Substitutions in a minibinder against a helix-turn-helix protein

The target is a DNA-binding helix-turn-helix protein from Erysipelotrichales.

Target sequence: MESNKSTRIRPIPYDKEDKELLKEMGKKINRLRVEKNLTQNELANMAGVHKNFICIIENGVQNPSLLSLYHIIRVLDTSLYEFFGGIYGK

Starting binder sequence: MSEKQEKYFKAFEEEFKKRGFSSSEALLLILDALQGKNGKIVREFFPGVPVSEEFVEAFLKFLDRWLEKQ

The predicted pose of the binder on its target:
Amino acid sequence: MESNKSTRIRPIPYDKEDKELLKEMGKKINRLRVEKNLTQNELANMAGVHKNFICIIENGVQNPSLLSLYHIIRVLDTSLYEFFGGIYGK
Amino acid sequence: MSEKQEKYFKAFEEEFKKRGFSSSEALLLILDALQGKNGKIVREFFPGVPVSEEFVEAFLKFLDRWLEKQ
């Protein structure tokens, strides 16, 4: 039995604070990649994303889908829990 | 796994199955919870559930498990 579409939540646009977090995400991806001695191309190939995508994400220009982000951070040997654990200022 | 964490996981799974998984909604939920914005998006998905560190921990762990199976 399908739920009707009145139960779906419409996406809310990313606000300024969300964009700042996306920049922090990109900085963390850059740091982890450099720590593993991977080029942006190597990371993109291993994660199955287009070569320009890593550059765009690291500079905070555009947000990834959660699935693409997950594949990237798994190549970097981390998890969503570990990856986001440091970003919100713990 | 604690009894509270089990309740969180069940609620997350039920809501995602009911609405269909949306990678953009999941990321917005993470960002909403991380910034402590009173969880407007979190409240729409999970009414009556406060946005807390326990919520964030459970949600991120849930997503790791969910995505590992994709």
């Amino acid at each position: 039995m399908e739920s009707n579409k009145s139960t779906r939540i419409r996406p809310i646009p990313y606000d300024k604070e969300d964009k700042e977090l996306l920049k922090e995400m990109g900085k963390k991806i850059n740091r982890l990649r450099v720590e593993k001695n991977l080029t942006q191309n190597e990371l993109a190939n291993m994660a199955g994303v287009h070569k320009n995508f890593i550059c765009i994400i690291e500079n905070g220009v555009q947000n990834p889908s959660l699935l693409s982000l997950y594949h990237i951070i798994r190549v970097l040997d981390t998890s969503l829990y570990e990856f986001f654990g440091g970003i919100y200022g713990k | 796994m604690s009894e509270k964490q089990e309740k969180y996981f069940k609620a997350f799974e039920e809501e995602f199955k009911k609405r269909g998984f949306s990678s953009s909604e999941a990321l917005l939920l993470i960002l909403d919870a991380l910034q402590g914005k009173n969880g407007k998006i979190v409240r729409e998905f999970f009414p009556g559930v406060p946005v807390s560190e326990e919520f964030v921990e459970a949600f991120l762990k849930f997503l790791d498990r969910w995505l590992e199976k994709q």

All structures and binding outcomes described here are computed, not measured experimentally.

The first mutant combines Q35W and F45E, which together are predicted to be unfavorable to binding. Binder Gln35 hydrogen-bonds to target Asp18 and lies against Glu17 and Leu21; tryptophan keeps only Leu21 and reaches Phe84 and Ile87 instead. Glutamate at binder position 45 gives up the nonpolar contact of Phe45 with target Ile9. Either loss could be responsible, and the starting design remains the current lead.

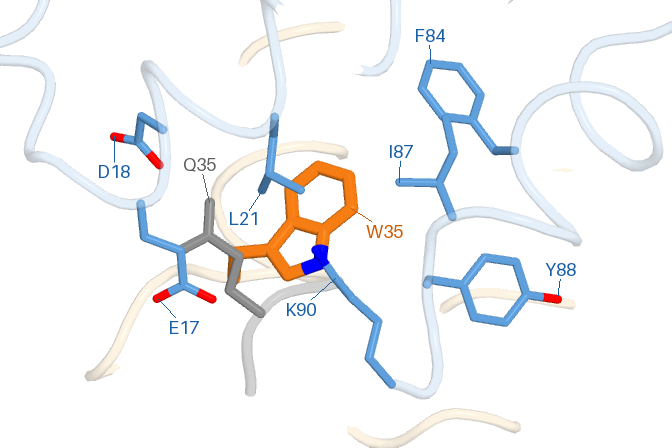
Q35W near target Glu17, Asp18, Leu21, Phe84 and Ile87, with the old side chain gray, the new one orange and target residues blue. In every panel, a dashed line is a polar contact in that particular model; a bond that most other predictions lack is treated as absent in the text.

Once L31K and L60A are made, the modelled interaction is severely undermined. Binder Leu31 rests against target Tyr14, Asp18 and Leu21, whereas lysine only grazes Glu17 and Leu21. Binder Leu60 meets target Leu80, Tyr81 and Phe84, of which alanine retains just Tyr81. The binder also shifts on the target, plausibly because two hydrophobic anchors are removed at once.

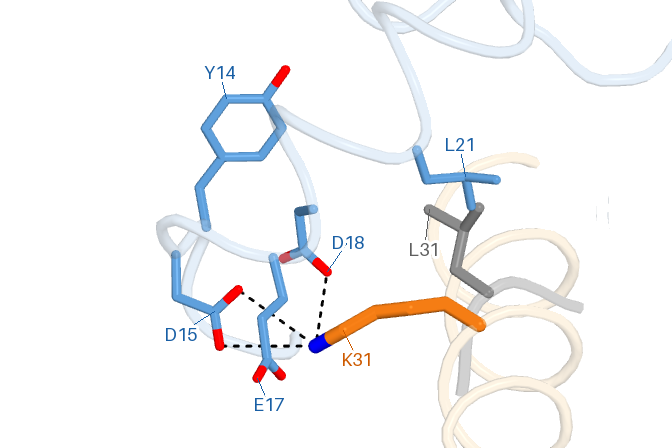
L31K beside target Tyr14, Glu17, Asp18 and Leu21.

Relative to the current lead, Q35K improves predicted binding. The glutamine's hydrogen bond to target Asp18 gives way to salt bridges with both Asp15 and Asp18, while contact with Glu17 persists. A positive charge appears well matched to this acidic stretch. Nearby, binder Leu34 gains contact with target Ile87 and a backbone hydrogen bond to Gly89. Q35K is carried forward.

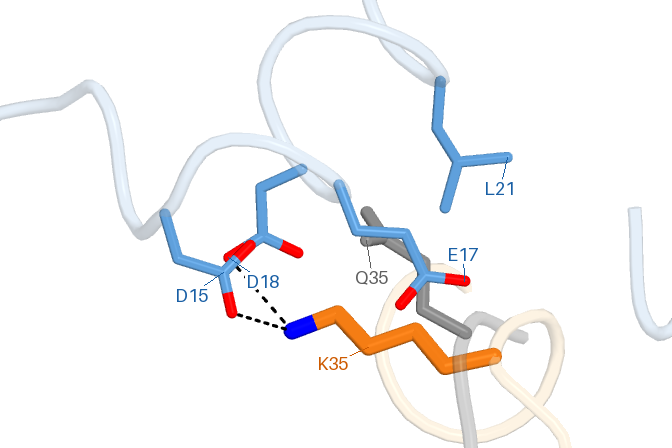
Q35K beside target Asp15, Glu17, Asp18 and Leu21.

It seems from the prediction that L60F is highly unfavorable to binding. Phenylalanine touches the same target residues as leucine, namely Leu80, Tyr81 and Phe84, but binder Leu27, Leu31 and Leu34 lose their respective contacts with target Leu66, Leu21 and Ile87. The larger ring may disturb the seating of the binder's second helix, which bears those three leucines.

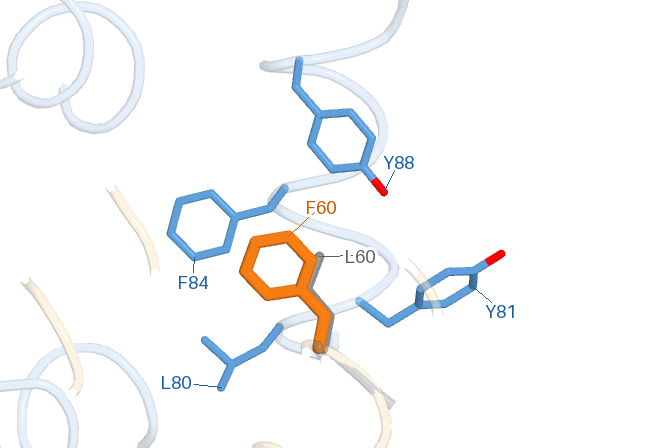
L60F beside target Leu80, Tyr81, Phe84 and Tyr88.

With R19L in place, the computed interaction is weakened. Binder Arg19, in the first helix, has no stable target contact in the current lead, and leucine makes none either. Binder Leu34 loses its contacts with target Ile87 and Gly89, and binder Asn38 its hydrogen bond to target Glu17, but nothing at the substituted position explains the result.

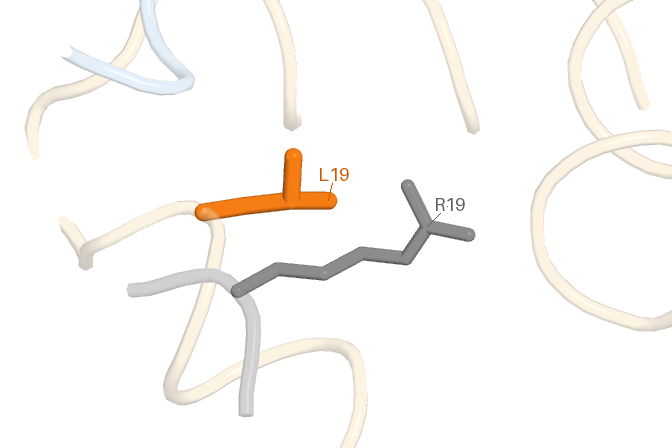
R19L, with the old binder laid onto the new pose and no target residue close enough to draw.

The L60Y mutant greatly reduces predicted binding. Tyrosine preserves the leucine's contacts with target Leu80, Tyr81 and Phe84, yet binder Leu31 parts from target Leu22, and binder Leu34 from target Ile87 and Gly89. As with phenylalanine, aromatic bulk here seems to be accommodated at the expense of the second helix.

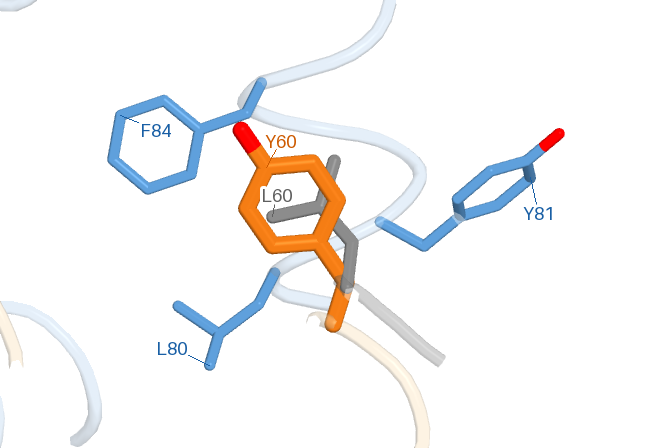
L60Y beside target Leu80, Tyr81 and Phe84.

Placed in the current lead, L27M is predicted to favor binding. Binder Leu27 lies against target Asn63, Pro64 and Leu66; methionine keeps Leu66 and exchanges the two loop residues for Met25 and Leu69 in the target's helices. Its longer, unbranched side chain probably reaches further into this hydrophobic surface. Elsewhere, binder Gly20 gains a backbone hydrogen bond to target Arg8, binder Glu25 a salt bridge with that arginine, and binder Phe21 a contact with target Ile9. L27M is retained alongside Q35K.

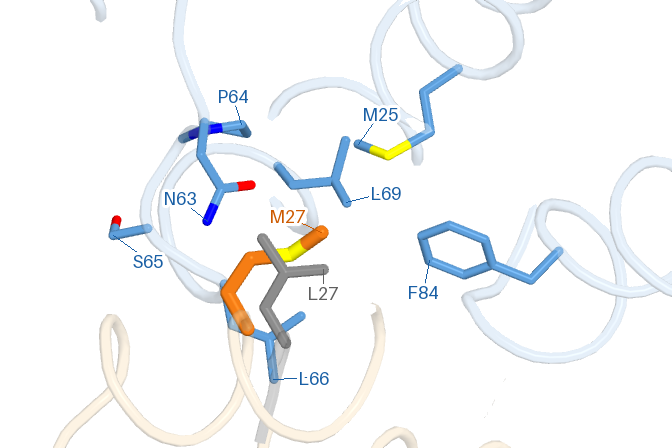
L27M among target Met25, Asn63, Pro64, Leu66 and Leu69.

Once L60F is made in this new background, the modelled interaction is undermined. The ring contacts target Tyr81 and Phe84 but, unlike leucine, misses Leu80. Binder Leu31 also loses target Leu21, and binder Leu63 loses target Leu66. This again suggests that shape matters at position 60 as well as hydrophobicity.

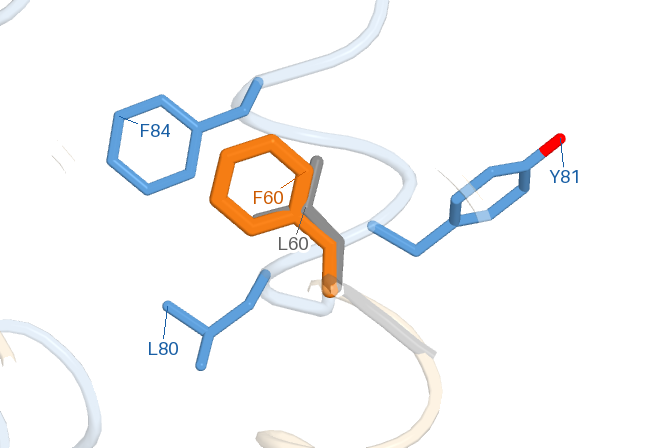
L60F beside target Leu80, Tyr81 and Phe84.

The L63F mutant does essentially nothing to predicted binding. Leucine and phenylalanine both lean on target Leu66 from the binder's fourth helix, with a few contacts gained or lost elsewhere. This position appears to have room for a ring, but the substitution is not kept.

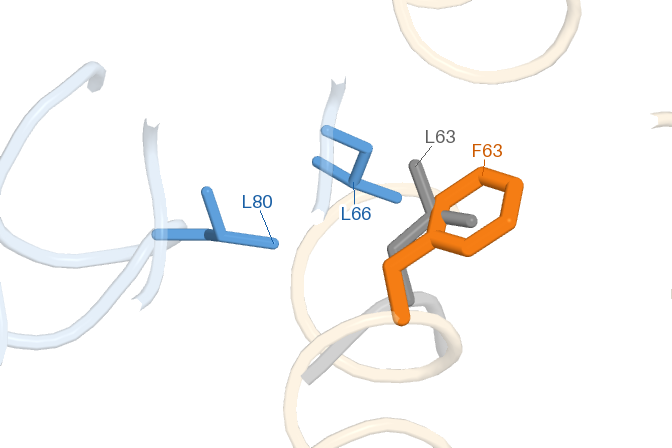
L63F beside target Leu66 and Leu80.

Together, F21L and E25Q appear unfavorable to binding in the model. Binder Phe21, in a loop, touches target Ile9, which leucine fails to do. Binder Glu25 forms a salt bridge with target Arg8 and a hydrogen bond to the Ile9 backbone; neutral glutamine loses both and merely rests against Ile9. Both substitutions remove contacts with the target's N-terminal loop, and their effects cannot be separated.

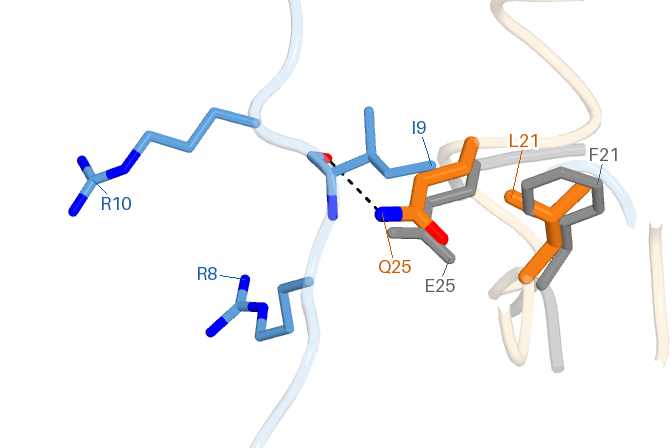
E25Q and F21L near target Arg8, Ile9 and Arg10.

After E57F, the computed interaction stays about as it is in the current lead. Binder Glu57 lies against target Tyr81, and phenylalanine maintains that contact while adding Gly85. The wider coverage of this target helix brings no evident benefit, and the mutant is set aside.

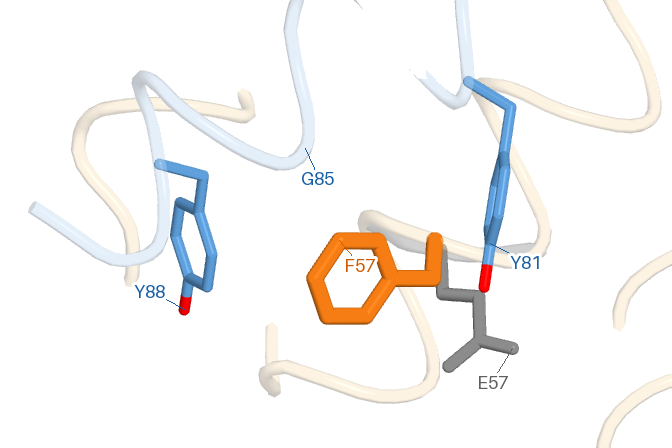
E57F beside target Tyr81, Gly85 and Tyr88.

The effect of L31S is to reduce predicted binding. In the current lead, binder Leu31 sits against target Leu21 and Leu22. Serine trades these contacts for a hydrogen bond to target Asp18, and binder Ala26 and Leu67 also lose nonpolar contacts. A small polar group apparently cannot make up for the lost hydrophobic packing.

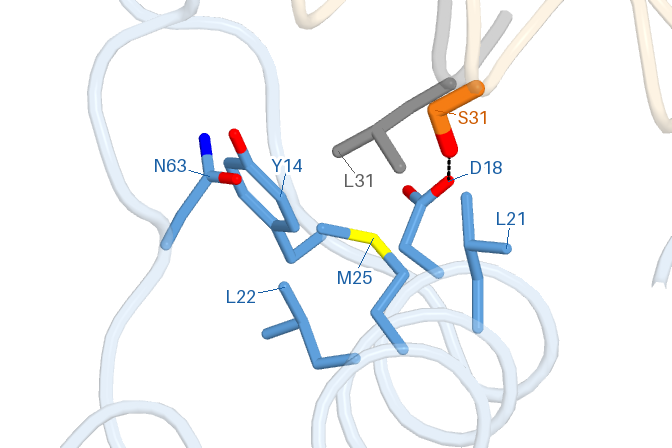
L31S near target Asp18, Leu21 and Leu22.

It seems that S24E is inconsequential for modelled binding. Binder Ser24 only brushes target Ser65. The longer glutamate makes fuller contact with it but forms no salt bridge, which may be why the added charge achieves little. Serine stays.

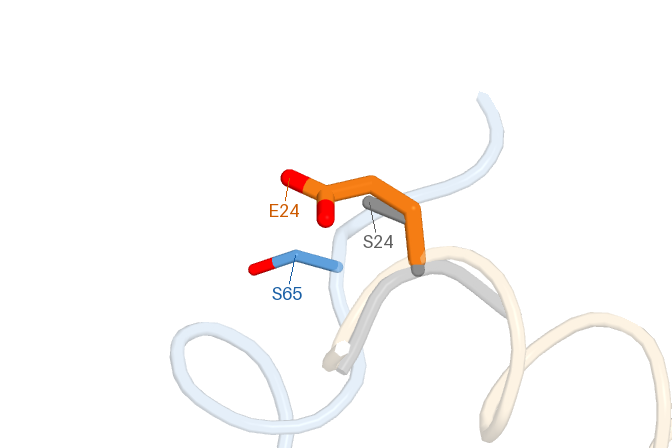
S24E beside target Ser65.

Once S52V is made, the predicted interaction is preserved. Serine and valine at this binder loop position both make only glancing contact with target Tyr88, so the added nonpolar surface is probably little used. Binder Leu31 loses contact with target Leu21, and the current lead is unchanged.

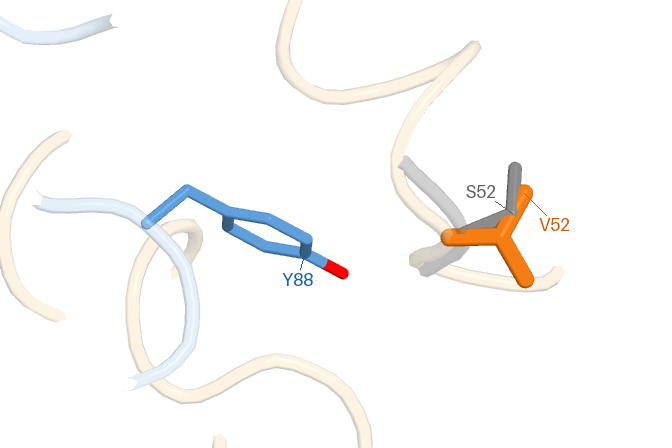
S52V near target Tyr88.

Combining F45L and E53F makes essentially no difference to computed binding. Leucine loses the contact of binder Phe45 with target Ile9, while phenylalanine at position 53 meets target Tyr88 as glutamate does. The Phe45 contact may be dispensable, or the two effects may cancel. Neither substitution is adopted.

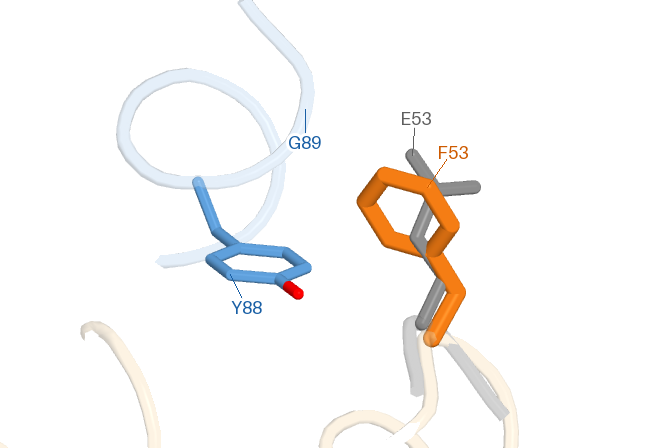
E53F beside target Tyr88 and Gly89.

R19F and L29N, when placed in the current lead, are predicted to be strongly unfavorable to binding. In this background the backbone of binder Arg19 hydrogen-bonds to target Arg8, and binder Leu29 touches target Ile9; neither replacement keeps a stable contact. Binder Gly20, Phe21 and Glu25 also lose interactions with those two target residues. The hold on the N-terminal loop seems to unravel as a unit, though neither substitution can be singled out.

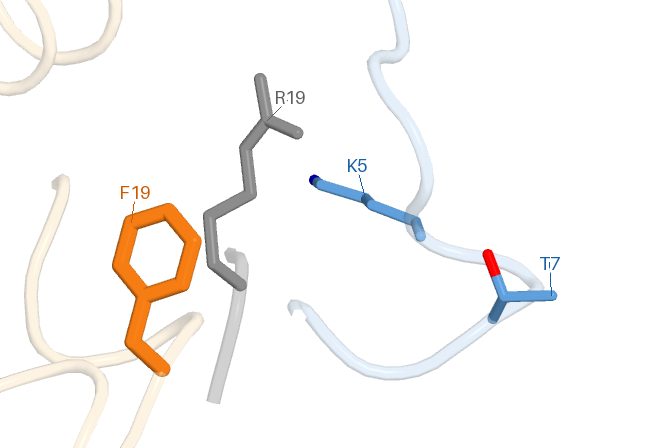
R19F near target Lys5 and Thr7.

Once G39A and E57F are made, the modelled interaction is strengthened. Binder Phe57 spans target Tyr81, Gly85 and Tyr88, where glutamate reaches only Tyr81. Neither glycine nor alanine at binder loop position 39 has a lasting target contact. Since E57F alone is neutral, G39A appears to matter, by itself or in combination. Alanine might restrict the loop's flexibility, but the contacts do not establish this. Both substitutions are kept.

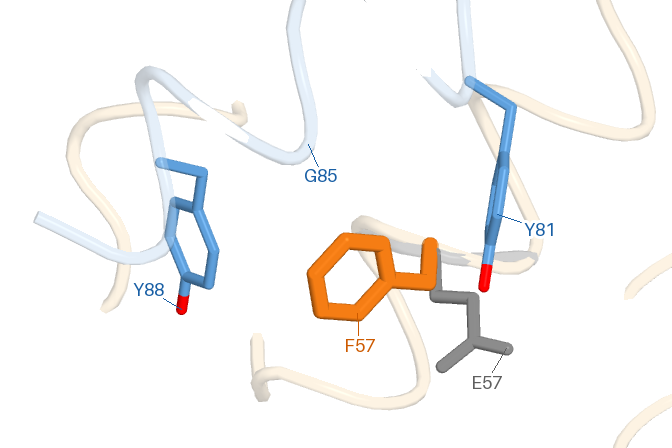
E57F beside target Tyr81, Gly85 and Tyr88.

The best design overall carries L27M, Q35K, G39A and E57F. Its predicted binding is far better than that of the starting design, and its interface is modelled with confidence.

Final binder sequence: MSEKQEKYFKAFEEEFKKRGFSSSEAMLLILDALKGKNAKIVREFFPGVPVSEEFVFAFLKFLDRWLEKQ

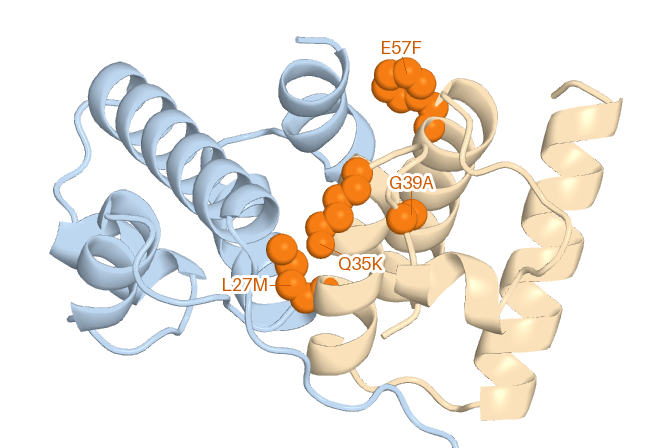
The final complex, with the target pale blue, the binder pale orange and side chains that differ from the start as orange spheres.

The predictions favor a binder whose second and fourth helices cover the target's hydrophobic surface with closely fitting side chains. Methionine is preferred over leucine at binder position 27, reaching target Met25, Leu66 and Leu69. Leucine suits position 31, against target Leu21 and Leu22, and position 60, against target Leu80, Tyr81 and Phe84. Binder Ile30, Leu34 and Leu67 extend this packing, and binder Ser23 and Asp64 hydrogen-bond to the target backbone, although none of these five is tested by substitution.

Around that core, the models favor complementary charges: binder Lys35 facing target Asp15 and Asp18, and binder Glu25 facing target Arg8, with nonpolar binder Phe21 and Leu29 against target Ile9. The evidence for the last three comes only from paired substitutions. Phenylalanine at binder position 57 is favored together with alanine at 39, whereas the larger side chains tried at 24, 52, 53 and 63 bring no evident gain. The predictions argue against aromatic rings at position 60, polar replacements for Leu31, hydrophobic replacements for Arg19, and changes that dismantle the cluster of contacts around target Arg8 and Ile9.